Researcher: The target is the non-heme iron oxygenase ferredoxin subunit from a Chloroflexaceae bacterium: MSPVRVASVADVPEGSAHTVEVNGHTIVIVHAGGAFYALDNTCSHADASLGEGEVDSDEMTIECPLHGSLFSLETGKPRTLPAYEPVATYPVTIENGELFVEYSD

The starting binder is a nanobody, numbered sequentially along its chain: EVQLVESGGGLVEAGGSLRLSCVASGLTDGLSVMAWFRQVPGQEREFVSHIIWSVGYPYYADSVKGRFTISRDNAKNAMYLQMNELKPDDTAVYYCAAVRVVSGPLGGAEVYDFWGQGTQVTVSS

Co-folded model of the target and the binder:
Amino acid sequence: MSPVRVASVADVPEGSAHTVEVNGHTIVIVHAGGAFYALDNTCSHADASLGEGEVDSDEMTIECPLHGSLFSLETGKPRTLPAYEPVATYPVTIENGELFVEYSD
Amino acid sequence: EVQLVESGGGLVEAGGSLRLSCVASGLTDGLSVMAWFRQVPGQEREFVSHIIWSVGYPYYADSVKGRFTISRDNAKNAMYLQMNELKPDDTAVYYCAAVRVVSGPLGGAEVYDFWGQGTQVTVSS
């Protein structure tokens, strides 16, 4: 419900991913295409950290490092198998150089 | 509460250069992002470039990447757009925009709360 401060903008340069814990839940923050995205860090197919995967700023995806599934940064939907279920995404806001995520759970 | 004033527009031959300026005044504390948009009559405003104010991180639309450079001067509350290798397709009214709290994609005009009056750039062939 209420936005949670998750990182400084300075900590997440273009093309990078930064993992954070919010109320015991791990979220990955990705800076790509001039924008910031927040997704669940756990790949929907396997117990793997998306924050350890490669960000593609041209395709706007992050790759699961275990099985190579590509997830859309904008929607959390997988674009390639073996993942077939999306990961949750969260709205990101910027205020005073800080990143906030609207996390509800 | 925030006023943005653009300057530096004009007429230039294709291949030429122009430097746009945008000066922010009023209650400028807490501005998070400043951006340049452009508009051709009858079309929606098109994103050109933004700069994240706290860190100076620039971002460019594909159509201008490599030709345009955005920069800032914190002391003057000013943002600049150096436009090189200008093409007739760059002809438009260029607008300065700013926002305090970003709550959407930075390429969308609706994200920005404050706008300047625009400055005309005309590139002749």

Modeller: All structures and outcomes here are computed predictions rather than measurements, and real binding may differ.

Researcher: What does S32A/S103Q do to the starting binder?

Modeller: It is predicted to weaken binding, so the starting design remains the parent. Binder Ser32 in CDR1 lightly touches target Ile94, Glu95 and Asn96, while Ser103 in CDR3 grazes target Thr93. One mutation removes a hydroxyl and the other lengthens a polar side chain, but the variant cannot be placed reliably enough to show which matters.

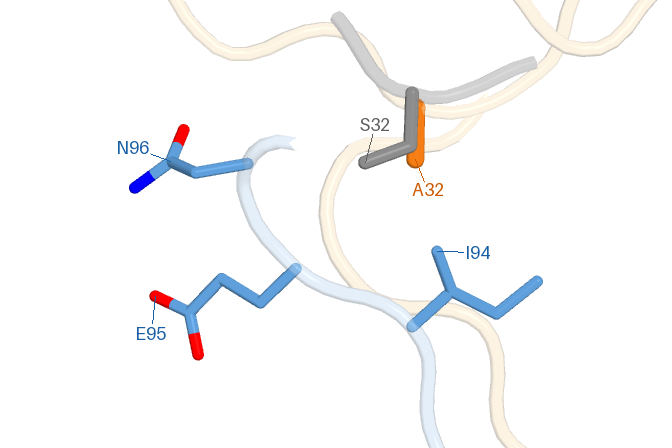
S32A beside target Ile94, Glu95 and Asn96, with the old side chain gray, the new one orange and target residues blue. These views use one predicted model apiece and draw its polar contacts as dashes; the description keeps to bonds found in a majority of the models.

Researcher: What about V101A/S103A, both in CDR3?

Modeller: Predicted binding is essentially unchanged, and the parent stays. Binder Ala101 rests against target Glu95 as valine did, Ala103 brushes target Val92 and Thr93, and binder Leu106 gains contact with target Gly34. Trimming these two side chains together seems to cost little.

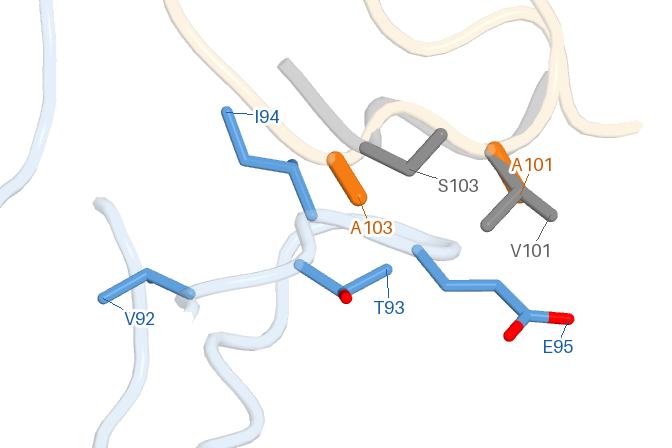
V101A/S103A along target Val92, Thr93, Ile94 and Glu95.

Researcher: How does Y59F/V102I fare?

Modeller: It comes out far behind in the prediction and is dropped. In the parent, CDR2 Tyr59 lies against target Gly33 and Gly34 and hydrogen-bonds to the Gly33 backbone. Binder Val102 touches target Ile94 and shares a backbone hydrogen bond with it. The missing hydroxyl or the bulkier isoleucine could be responsible, but there is no dependable pose to distinguish them.

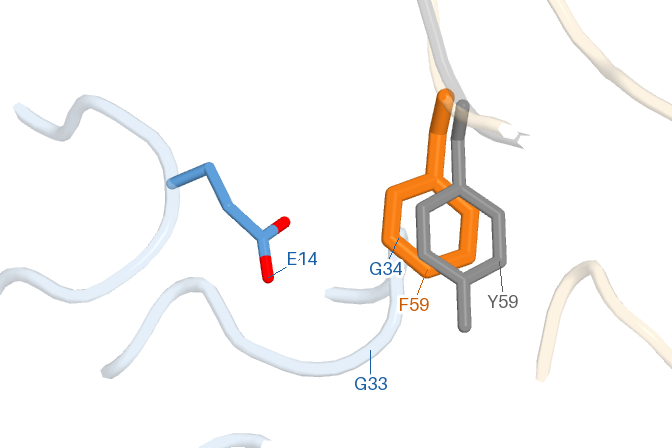
Y59F near target Glu14, Gly33 and Gly34.

Researcher: And Y57F/Y59D in CDR2?

Modeller: The predicted effect is strongly negative, so both tyrosines stay. Binder Tyr57 hydrogen-bonds to the backbone of target Ala10 and leans on Pro13. Phenylalanine cannot make that bond, while aspartate at binder position 59 replaces the ring covering the target's glycines with a short, charged group. Either loss might hurt, though the variant's binding geometry is uncertain.

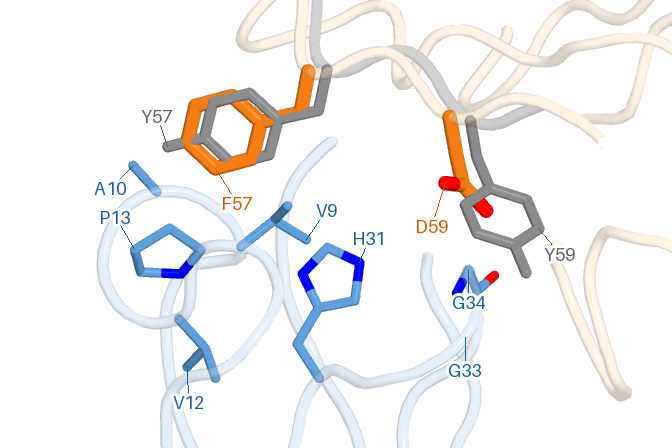
Y57F/Y59D with target Val9, Ala10, Pro13, Gly33 and Gly34.

Researcher: What happens with V102A/S103T?

Modeller: This variant is predicted to bind better and becomes the parent. Binder Ala102 gives up packing against target Ile94 but keeps the backbone hydrogen bond, which needs no large side chain. Binder Thr103 hydrogen-bonds to target Thr93, which serine only grazed.

Elsewhere, binder Ser32 gains a hydrogen bond to the backbone of target Asn96, and binder Tyr57 and Leu106 settle against target Val9 and Ile94, respectively. Together, the mutations may seat CDR3 better along this target strand.

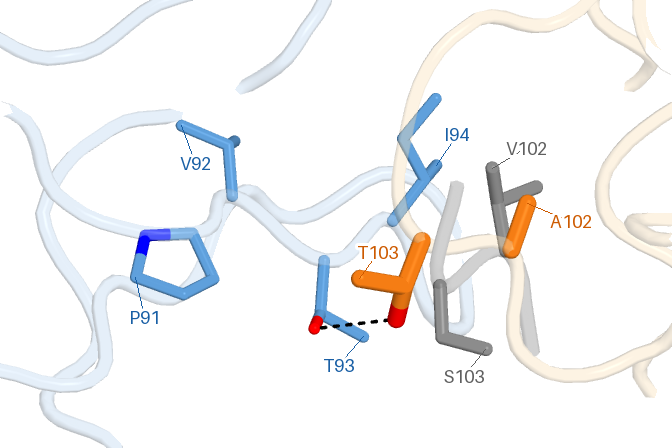
V102A/S103T beside target Pro91, Val92, Thr93 and Ile94.

Researcher: From that parent, what does S32L/Y59T do?

Modeller: It is expected to reduce affinity sharply and is not kept. Leucine cannot reproduce the hydroxyl chemistry of binder Ser32 beside target Asn96. Threonine offers much less surface than binder Tyr59, which in this parent covers target Gly33 and Gly34 without its earlier hydrogen bond. These are chemical inferences, since no reliable complex emerges.

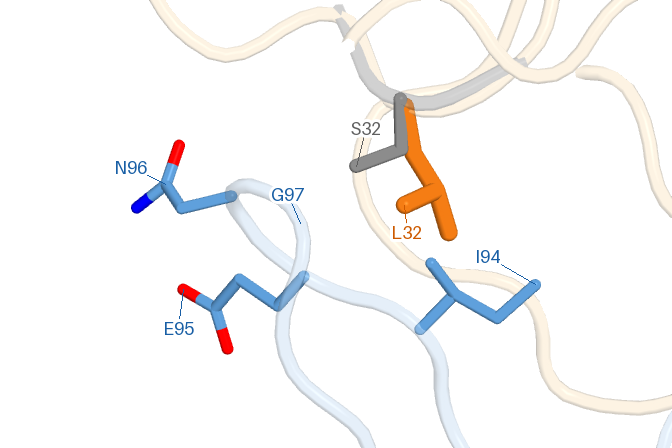
S32L, with the variant laid onto the parent's pose, near target Ile94, Glu95, Asn96 and Gly97.

Researcher: How about V101D/T103G?

Modeller: It is predicted to bind much worse, leaving the parent in place. Binder Asp101 still lies against target Glu95, but now sets one negative charge beside another where valine was neutral. Binder Gly103 loses the hydrogen bond to target Thr93, and binder Leu106 no longer packs against target Ile94. Charge repulsion and a more flexible loop could both contribute.

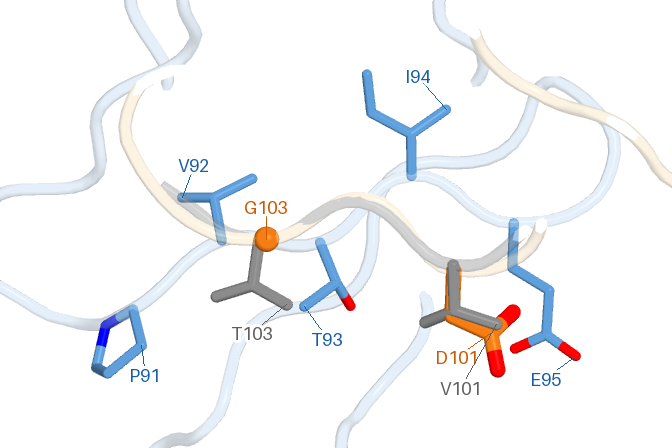
V101D/T103G along the target stretch from Pro91 to Glu95.

Researcher: What is the outcome for Y59F/R100D?

Modeller: The predicted effect is about neutral, so the parent is retained. Binder Phe59 covers target Gly33 and Gly34 as tyrosine did, suggesting that the ring suffices in this parent. Glycines leave their backbone exposed, which suits a flat aromatic group. In CDR3, position 100 only skims target Ile94 and Glu95 before and after, perhaps explaining why charge reversal is tolerated.

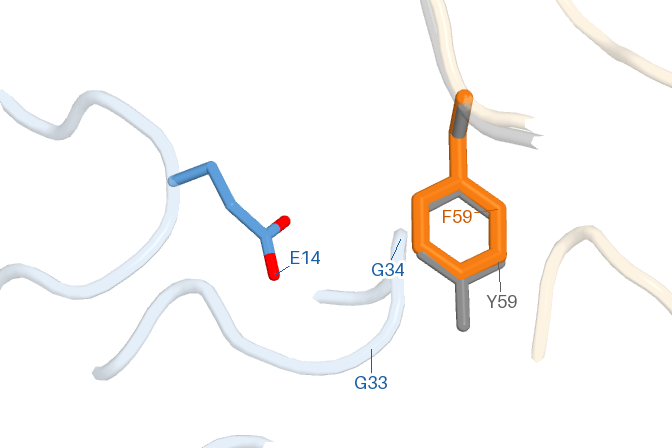
Y59F alongside target Glu14, Gly33 and Gly34.

Researcher: And S54D/T103V?

Modeller: That pair comes out behind in the prediction and is set aside. In CDR2, Ser54 has only glancing contact with target Val9 and Gly97, whereas Asp54 presses against Gly97 and hydrogen-bonds to its backbone. Binder Val103 touches target Thr93 but lacks threonine's hydrogen-bonding hydroxyl. That loss, or the cost of partly burying aspartate, may outweigh the new bond.

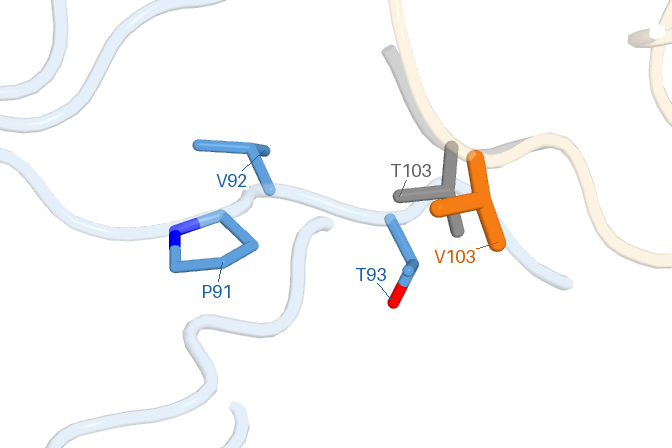
T103V next to target Pro91, Val92 and Thr93.

Researcher: What comes of I52V/L106Q?

Modeller: It is predicted to weaken binding greatly, and neither mutation is carried forward. CDR2 Ile52 nestles against target Val9 and Phe36, while the shorter valine scarcely reaches Val9. In CDR3, polar Gln106 makes only faint contacts where leucine packed against target Ile94.

Binder Ser32 and Thr103 also lose their hydrogen bonds, although Ala102 and Thr103 gain packing against the target strand. Poorer coverage of the target's hydrophobic side chains is a plausible cause.

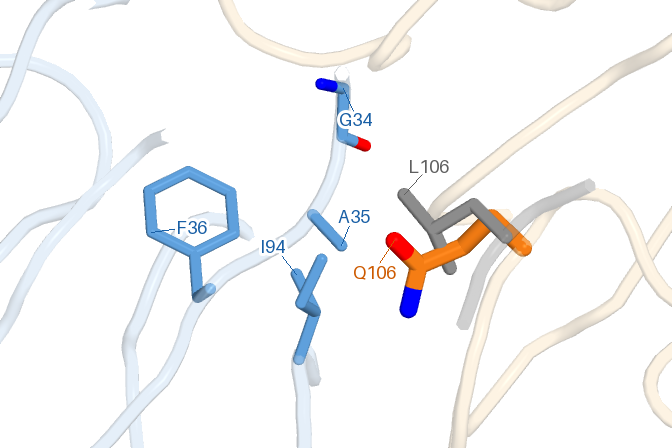
L106Q among target Gly34, Ala35, Phe36 and Ile94.

Researcher: How does P105R/G108L in CDR3 compare?

Modeller: It is expected to enhance affinity and becomes the parent. Binder Pro105 merely brushed target Ala35, whereas Arg105 lies against target Tyr37 and forms a salt bridge with Glu74. Binder Gly104 gains backbone hydrogen bonds with target Phe36 and Val92, and binder Tyr59 reaches target Glu14.

In exchange, binder Val55 loses its packing against target Val9, and binder Thr103 its bond to target Thr93. Arginine's reach and charge suit the site, but Leu108 could help indirectly, even though neither residue at 108 makes lasting target contact.

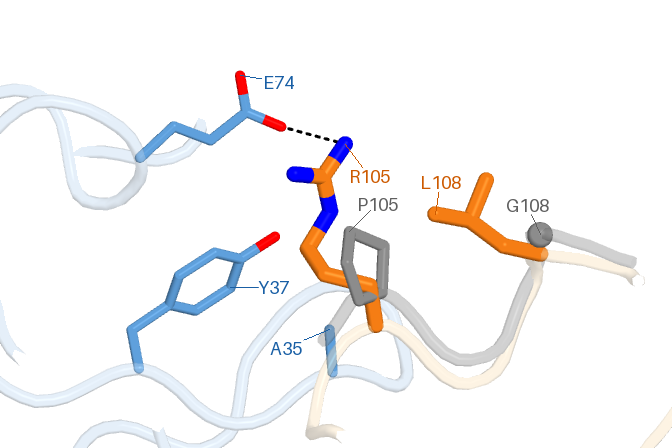
P105R/G108L with target Ala35, Tyr37 and Glu74.

Researcher: What does G30D/L106D do?

Modeller: Its predicted effect is negative, so the parent stands. CDR1 position 30 only grazes target Asn96 either way. Binder Leu106, however, sits against target Phe36 and Ile94, and Asp106 abandons that packing for slight contact with target Gly33 and Gly34.

Binder Gly104 loses its backbone bonds and Tyr59 its contact with target Glu14, while binder Ser32 and Ala102 gain packing against target Ile94. A carboxylate probably suits this nonpolar patch poorly.

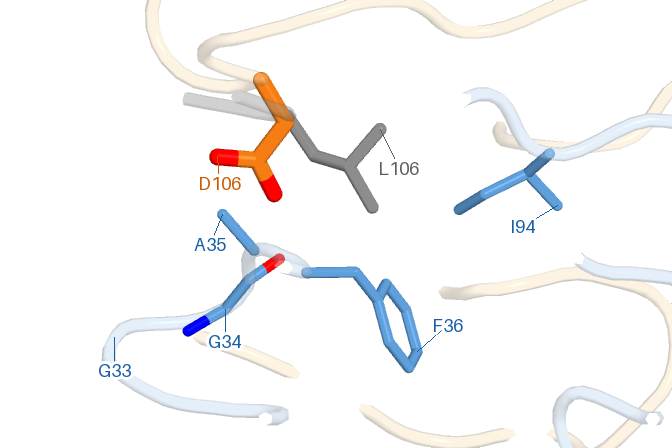
L106D near target Gly33, Gly34, Phe36 and Ile94.

Researcher: What about S32H/R100I?

Modeller: The variant falls far behind in the prediction and is discarded. Binder Ser32 bonds to the backbone of target Asn96, and a histidine ring may not fit the same geometry. Binder Arg100 has little contact with target Ile94 and Glu95, but isoleucine could alter the loop's shape. Without a trustworthy pose, the cause remains open.

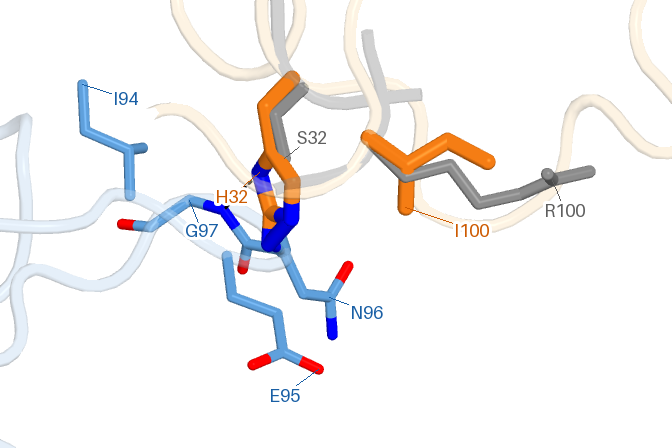
S32H/R100I beside target Ile94, Glu95, Asn96 and Gly97.

Researcher: And V55H/R100H?

Modeller: This pair is predicted to strengthen binding and becomes the parent. In CDR2, His55 rests against target Val9, where valine contacted Ala10. Binder His100, like arginine, only skims target Ile94 and Glu95.

Yet binder Tyr57 loses its hydrogen bond to target Ala10 and its packing against Pro13, and binder Arg105 loses its salt bridge with target Glu74. The contacts do not readily explain the improvement.

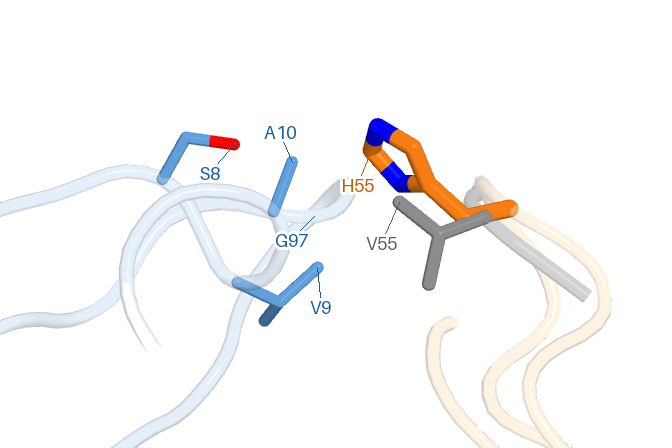
V55H with target Ser8, Val9, Ala10 and Gly97.

Researcher: How does S32L/T103W turn out?

Modeller: It is expected to reduce affinity substantially, so the parent is unchanged. Leucine removes the hydroxyl of binder Ser32, the hydrogen-bond partner of target Asn96. Tryptophan adds a large ring where binder Thr103 lightly touches target Val92 and Thr93. A lost bond and crowding are both plausible, but the variant has no convincing placement.

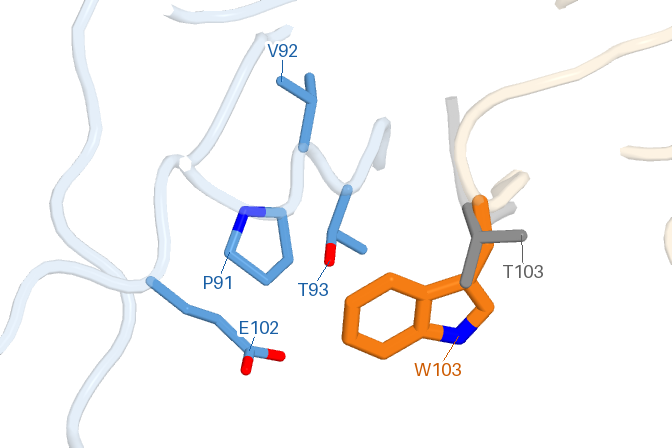
T103W near target Pro91, Val92, Thr93 and Glu102.

Researcher: What happens with S32E/Y59H?

Modeller: It is predicted to bind far worse and is not adopted. Binder Glu32 keeps a bond to the backbone of target Asn96, adds one to Gly97 and touches Ile94. Binder His59 still covers target Gly33 and Gly34 and bonds to the Gly33 backbone, but lacks tyrosine's contact with Glu14.

Binder His55 and Val101 lose packing against target Val9 and Thr93, respectively. The added bonds may not repay those losses or the cost of removing water from glutamate.

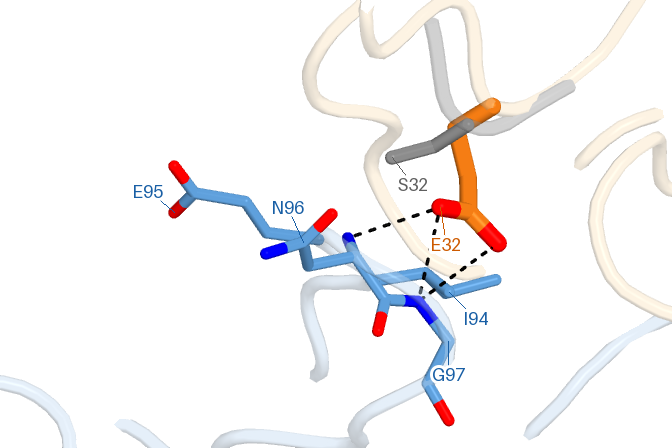
S32E alongside target Ile94, Glu95, Asn96 and Gly97.

Researcher: Which design is best overall?

Modeller: The one carrying V55H/R100H/V102A/S103T/P105R/G108L. It is predicted to bind far better than the starting nanobody, with a confidently modelled interface.

Its sequence is: EVQLVESGGGLVEAGGSLRLSCVASGLTDGLSVMAWFRQVPGQEREFVSHIIWSHGYPYYADSVKGRFTISRDNAKNAMYLQMNELKPDDTAVYYCAAVHVATGRLGLAEVYDFWGQGTQVTVSS

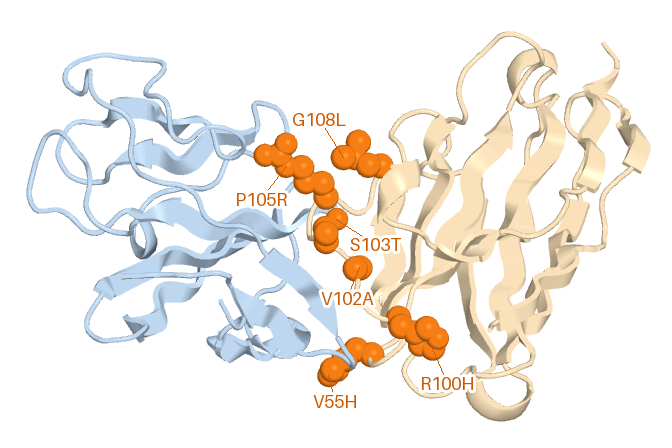
The whole final complex, with the target pale blue, the binder pale orange and side chains that differ from the start as orange spheres.

Researcher: What does this target want from a binder?

Modeller: The predictions favor a CDR3 whose backbone bonds to the target's strands, through small residues: binder Ala102 to target Ile94, and binder Gly104 to target Phe36 and Val92. Around these, they favor an uncharged residue at 101 beside target Glu95, threonine at 103, a long arginine at 105 reaching target Tyr37 and the Glu74 backbone, and hydrophobic leucine at 106 against target Ile94.

In CDR1, they favor small, polar Ser32 bonding to target Asn96. In CDR2, they favor Ile52 against target Phe36, the rings of His55 and Tyr57 against the target helix at Val9, and His50 plus tyrosine or possibly phenylalanine at 59 over the target's glycine loop.

The predictions argue against replacing binder Ser32, shortening Ile52, removing the ring at 59, or putting an acid at 101, a bulky residue at 103 or a polar one at 106. Every variant changes two positions, so these individual preferences remain inferences.